# Side-chain swaps in an antibody Fv against a ferredoxin-type protein

The target was a 4Fe-4S ferredoxin-type domain-containing protein from Eubacteriales: MKNDFRGNCVYCGHCQPCPSEIDIATVNKYMDIARLTPEHVPPSIKSHYQNLLHRGDECIGCRSCEKRCPFGVPVIENMAEASRVFGMGGNKASAE

The starting binder was an antibody Fv: VH: QVQLQQPGAELVKPGASVKLSCKASGYTDPFAHTHWVKQRPGRGLEWIGRIDVLSDYTAYNEKFKSKATLTVDKPSSTAYMALSSLTSADSAVYYCARKNVLTEPGIAYWGQGTTLTVSS VL: QAVVTQESALTTSPGETVTLTCRSSTGALTEDDDVNWVQEKPDHLFTGLIGGTSDRIPGVPARFSGSLIGDKAALTITGGQTEDEAIYFCALENNKYLVFGGGTKLTVL

Predicted complex (target, then binder):
């Protein structure tokens, strides 16, 4: 496979479905933006992440997404990194 | 290469509460899930709930929502399950089980269980 | 609530291949589902085998494999060994719940 996107998400959605219903492409996009300025992550991107229905910390590590991805995106690692960079325990997703 | 340490036994009186512990050692990355599972003699396994170590997010089996409360102390790598208003039906072996989300696709590591006896 | 059903007992012999199944009352298990397999040996010794339906947990012997067969999840032990005599539980998982099956007692004679 010869392309510029090895290991990088192209936001195609072929990783779905996710058992945690995480919008993986959108989380990956926010992570790609955050990596451009790691010492100053834009507040607007943090806010967009925090408003997602399901965030990276909800990942259960099943690996289905990585098996479907033709570009070798390390989705599980991206979910962990997003959780560290953007923070947030599950205020909106707390169990009832 | 994770070990989960649970107390072997707890003896408590009806109506009381108990807090069961589960100390993780070895690889304890906080991107992890701790599950709690009940097993009664001659019966299968009942899932009580899960706590996500990183976020403190909890999910509970509806049967246990008013019975169990899951917490985690990240500095000590120790998960806790508090059980309230104990009755003889709560006498069981309780397991903690851990998935390190970065390294395992499934619930890899299990404690040896705490035998809870609720008796007058 | 889903009811997860497994064979209550199966018997095999050393060197033979055996397949355990896991069925959900809510419908066919598909690639959209996440099934775990867990082994219980005597004295309450539990070990995870499989997650994500087909992904072997690191350190688990290669003779254990997970798959979908028809509308069920399956655990296949290829070339079973005497130490594989155990109770095997499947569990259906997502971010909100986990449901165990009743367990299959595997006897190796």

Numbering is sequential along each chain. Binder residues carry the label VH or VL, and unlabelled residues belong to the target.

The site centred on the loop from Cys59 to Arg63, flanked by acidic Asp57 and Glu58 and basic Lys67 and Arg68. Around it lay the Pro17–Ser20 loop, the helix spanning Ile76–Arg84 and the C-terminal tail. All structures and binding changes described here were computed, not measured.

## 1. VH V101G and P105I

VH Val101 packed against Cys59 and hydrogen-bonded through its backbone to Arg63, while VH Pro105 grazed Ile60 through Arg63. This mutant was predicted to bind far less strongly than the starting design. It could not be placed reliably on the target, but adding a glycine and removing a proline may have made CDR-H3 too flexible.

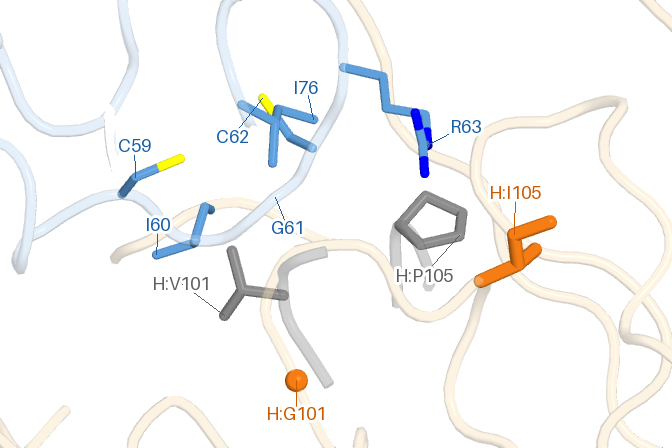
VH V101G and P105I beside Cys59–Arg63, with old side chains gray, new ones orange and target residues blue. Dashes in these pictures mark polar contacts in a single prediction; the text goes by what most predictions agree on, which may be fewer bonds.

## 2. VH S55L

VH Ser55 lay against Asp57 and hydrogen-bonded to it. The predicted affinity with S55L trailed that of the starting design. Leucine touched Asp57 and Met88 but lost the hydrogen bond, and was perhaps too bulky for this spot.

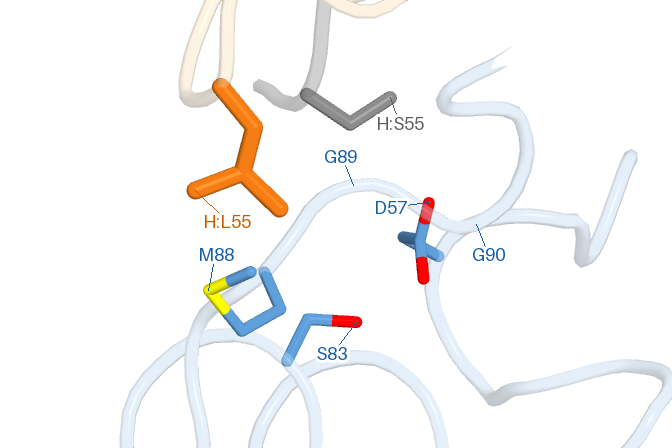
VH S55L near Asp57 and Met88.

## 3. VH T58R

VH Thr58 only brushed Ala95. With T58R present, the binder's modelled hold stayed about the same. Arginine found no lasting partner, which likely explained the lack of effect, and the swap was not kept.

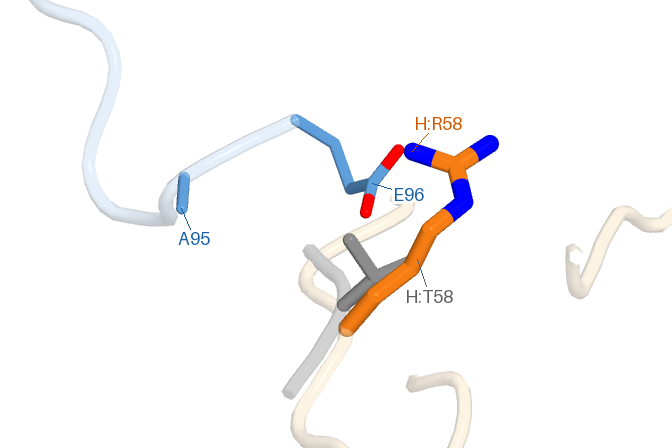
VH T58R near Ala95 and Glu96.

## 4. VH Y57K

VH Tyr57 rested on Ala93. Swapping in lysine was predicted to leave an equally good binder, so the starting design stayed. Lysine formed a salt bridge with Asp57 but also approached Arg55, and attraction and repulsion may have cancelled.

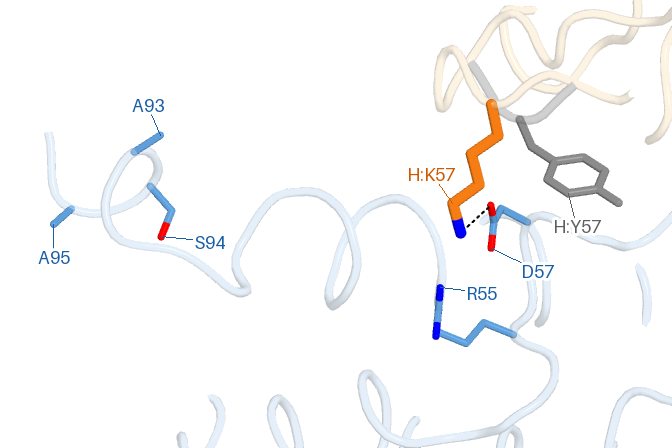
VH Y57K among Arg55, Asp57 and Ala93.

## 5. VH L102I and VL D55M

VH Leu102 packed against Ile76, Glu77 and Ala80, its backbone bonded to Arg63, while VL Asp55 formed a salt bridge with Lys67. The computed consequence for complex formation was a loss. No dependable structure emerged. Methionine cannot form that salt bridge, but either swap could have been responsible.

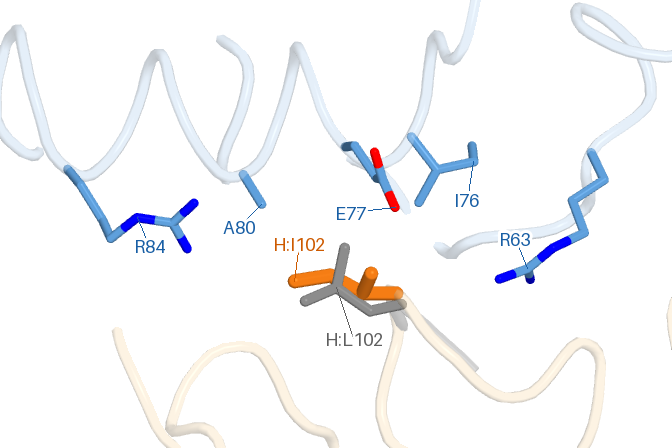
VH L102I beside Ile76, Glu77 and Ala80.

## 6. VH F31Y and S55R

VH Phe31 sat against Met79 and Ala80, and VH Ser55 hydrogen-bonded to Asp57. This mutant was predicted to bind less strongly than the starting design. Its placement was too uncertain to show why, although both swaps added bulk and might have caused crowding.

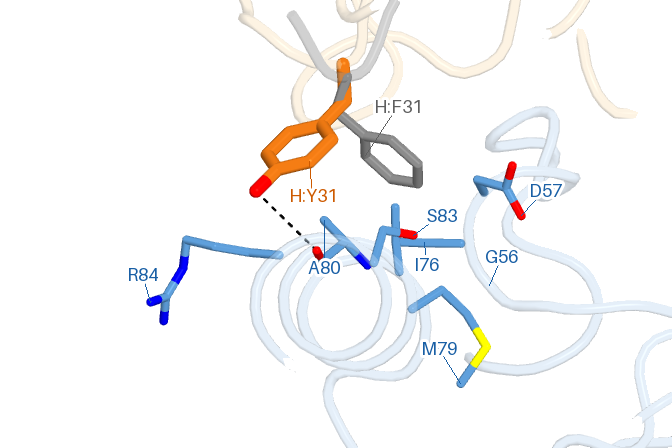
VH F31Y near Gly56, Met79 and Ala80.

## 7. VL N94R

VL Asn94 leaned on Pro19. The affinity expected from N94R fell below that of the starting design. The new contacts could not be trusted, but a long, charged side chain may have been a poor match for the proline ring.

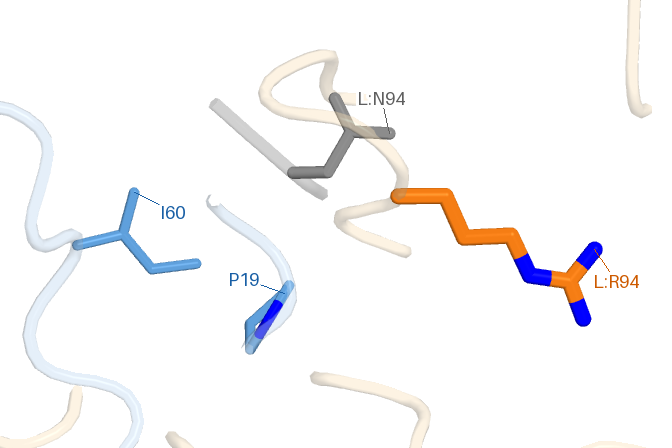
VL N94R near Pro19 and Ile60.

## 8. VL D34N

VL Asp34 packed against Pro19, Ile60 and Cys62. With D34N present, the predicted hold tightened, and this mutant became the best design so far. Asparagine only skimmed Ile60 and Cys62, while the VL Gly52 backbone gained a hydrogen bond to Lys67. Burying a charge against nonpolar residues is costly, so removing it plausibly helped.

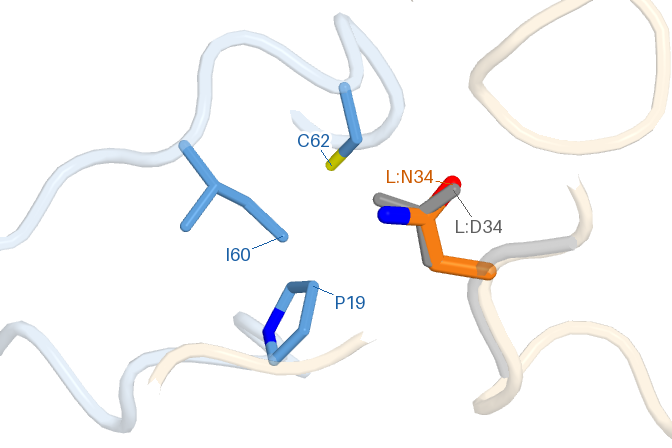
VL D34N beside Pro19, Ile60 and Cys62.

## 9. VH Y57W and VL N95G

VH Tyr57 now just grazed Ser94 and Ala95, while VL Asn95 touched Ser20 and hydrogen-bonded to Glu58. Swapping in both gave a stronger predicted binder, and the pair was carried forward with VL D34N.

Tryptophan covered Glu58 and Ala93 through Ala95, and hydrogen-bonded to the Ser94 backbone. Glycine made a backbone-to-backbone hydrogen bond with Pro19. Either the broader ring or the new backbone contact could explain the gain. Elsewhere, VH Asp52 came close to the like-charged Asp57.

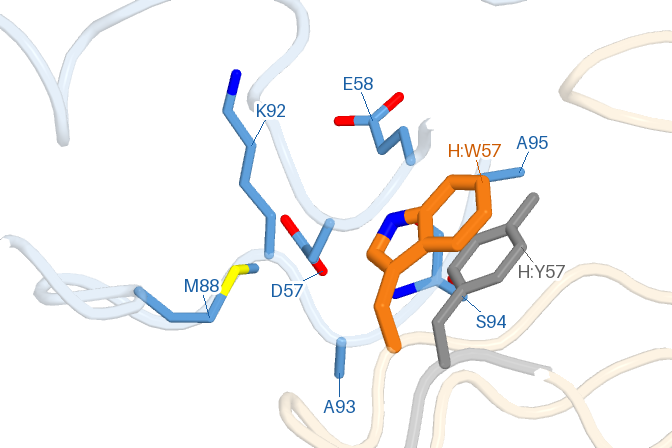
VH Y57W beside Glu58 and Ala93–Ala95.

## 10. VH D29Q and L54M

VH Asp29 had no stable target contact, and VH Leu54 rested on Ser83. The swaps made essentially no difference to modelled complex formation and were dropped. Glutamine also lacked a partner and methionine still met Ser83, suggesting that neither role had changed.

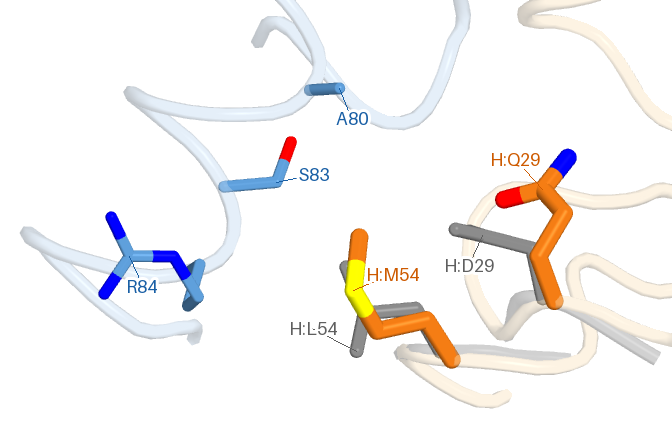
VH D29Q and L54M, shown with Ala80, Ser83 and Arg84.

## 11. VH T58R on the updated design

By now VH Thr58 hydrogen-bonded to the backbones of Ala93 and Ala95. The T58R mutant was expected to bind about as strongly as the best design so far, and threonine stayed. Arginine retained bonds to both residues, suggesting that side-chain identity mattered little here.

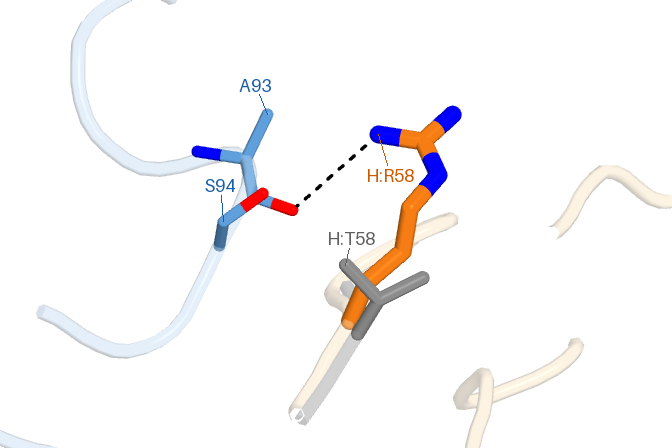
VH T58R near Ala93 and Ser94.

## 12. VH S55V and L102R

VH Ser55 bonded to Asp57 and touched Met88, while VH Leu102 lay on Ile76, Glu77 and Ala80. The pair's computed affinity roughly equalled that of the best design so far, and neither swap was kept.

Valine preserved the packing without the hydrogen bond. Arginine kept the backbone bond to Arg63 and traded the Ile76 contact for salt bridges with Glu77 and Glu81. Both swaps may have been harmless, or one may have offset the other.

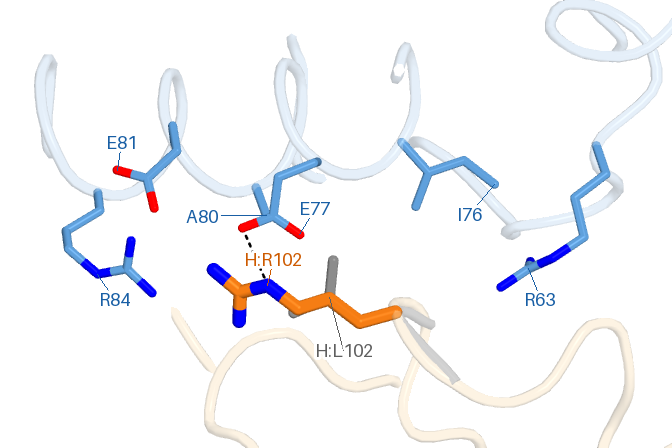
VH L102R near Arg63, Glu77 and Glu81.

## 13. VH D52N and D56G

VH Asp52 sat near the negative charge of Asp57, and VH Asp56 scarcely reached Ala93. With both swaps present, the hold was predicted to tighten, making this the best design so far.

Asparagine packed against Asp57 and hydrogen-bonded to its backbone, while glycine remained at the fringe of Ala93. Relief of charge repulsion was a likely cause, although neither swap was tested alone.

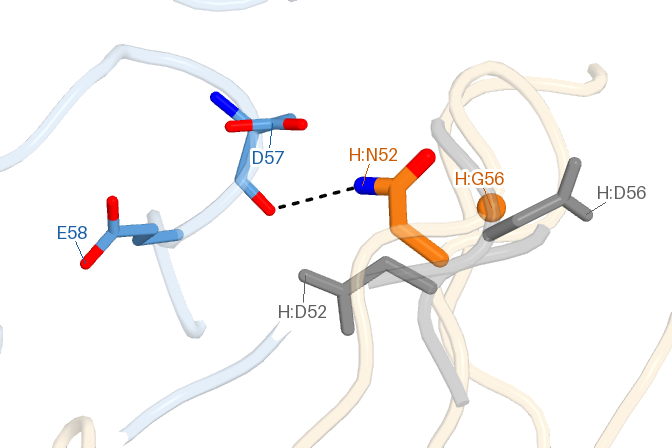
VH D52N and D56G, shown with Asp57 and Glu58.

## 14. VH R50T and L102P

VH Arg50 lightly touched Glu58 and Ile60, while VH Leu102 still met the helix and bonded to Arg63. Swapping in both left a weaker predicted binder. Threonine made no steady contact. Proline, which has no backbone NH, lost the Arg63 bond and most of the helix packing. That might explain the decline, but R50T could have contributed.

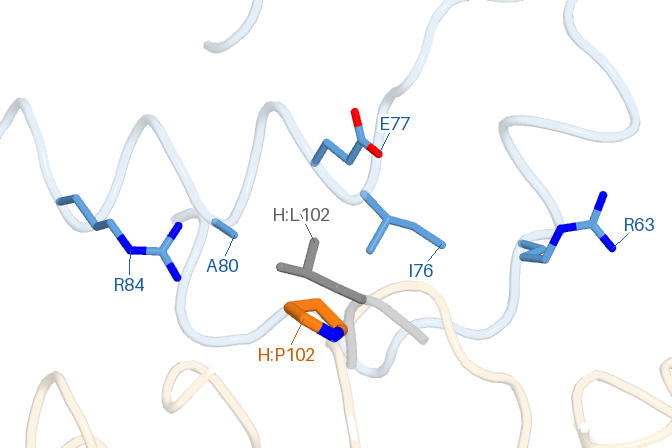
VH L102P near Arg63, Ile76 and Ala80.

## 15. VL S54M

VL Ser54, initially hydrogen-bonded to Lys67, now only brushed it. The expected effect of S54M on complex formation was negligible, and serine stayed. Methionine made no lasting contact, so there had apparently been little to lose.

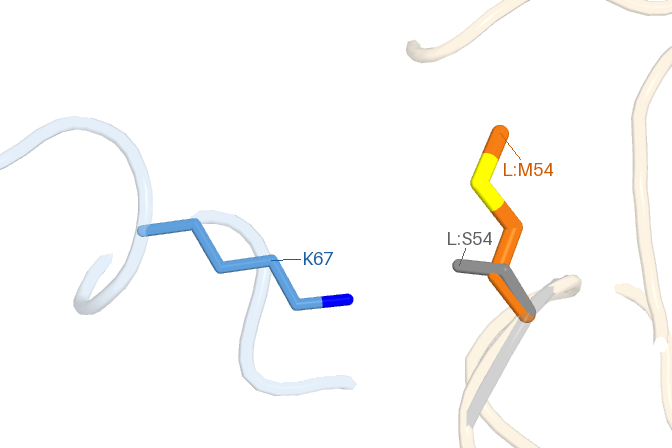
VL S54M near Lys67.

## 16. VL N34W

VL Asn34 now packed against Ile60 and Cys62. The N34W mutant was predicted to bind about as strongly as the best design so far, and was not adopted. Tryptophan touched Pro19 and Cys62 and hydrogen-bonded to Ser64. Together with D34N, this suggested that neutrality mattered more than size here.

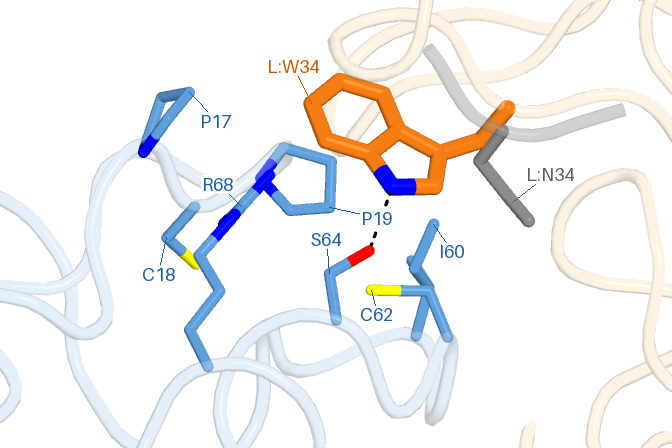
VL N34W beside Pro19, Cys62 and Ser64.

## 17. VH F31W and S55H

VH Phe31 nestled among Gly56, Asp57, Met79, Ala80 and Ser83, while VH Ser55 bonded to Asp57. The pair's predicted affinity trailed far behind that of the best design so far.

Tryptophan lost Met79, histidine lost the Asp57 hydrogen bond, and VH His33 no longer bonded to the Cys59 backbone. The larger side chains may have displaced their neighbours, though their separate effects were unknown.

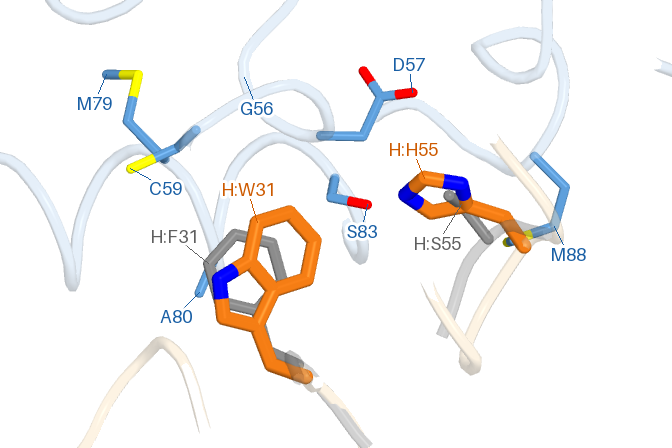
VH F31W and S55H near Asp57, Met79 and Met88.

## The final design and what the target wants

The overall best was mutant 13, which carried VH D52N, D56G and Y57W with VL D34N and N95G. It was predicted to bind far more strongly than the starting design.

Its sequence was: VH: QVQLQQPGAELVKPGASVKLSCKASGYTDPFAHTHWVKQRPGRGLEWIGRINVLSGWTAYNEKFKSKATLTVDKPSSTAYMALSSLTSADSAVYYCARKNVLTEPGIAYWGQGTTLTVSS VL: QAVVTQESALTTSPGETVTLTCRSSTGALTEDDNVNWVQEKPDHLFTGLIGGTSDRIPGVPARFSGSLIGDKAALTITGGQTEDEAIYFCALENGKYLVFGGGTKLTVL

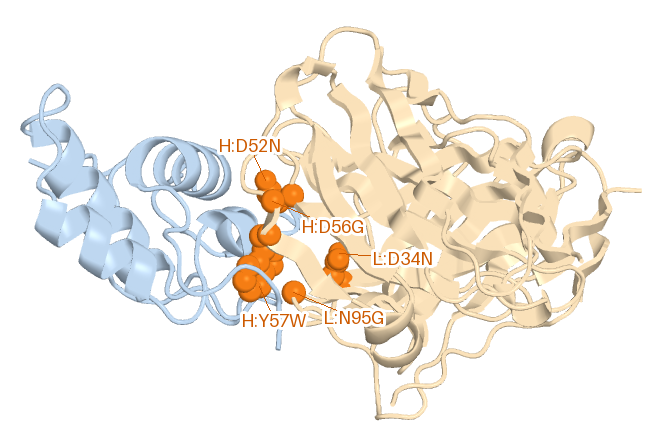
The final complex, with the target pale blue, the binder pale orange and the changed side chains as orange spheres.

In the final model, VH His33 and Lys99 hydrogen-bonded to the central loop's backbone, while the backbones of VH Val101 and Leu102 held Arg63. VH Phe31, Leu54 and Leu102 covered the Ile76–Arg84 helix, and VL Asp32 and Asp55 formed salt bridges with the target's Arg68 and Lys67, respectively.

Around this core, the predictions favored an uncharged residue at VL 34, facing Ile60 and Cys62. They also favored two pairs of swaps: a neutral amide at VH 52 beside Asp57, with glycine at VH 56; and a broad aromatic at VH 57 against the tail, with glycine at VL 95 beside Pro19.

They argued against bulky residues at VH 55 and arginine at VL 94. Less certainly, because the evidence came from paired swaps, they favored keeping VH Phe31 and VL Asp55, and avoiding swaps likely to reshape the CDR-H3 backbone.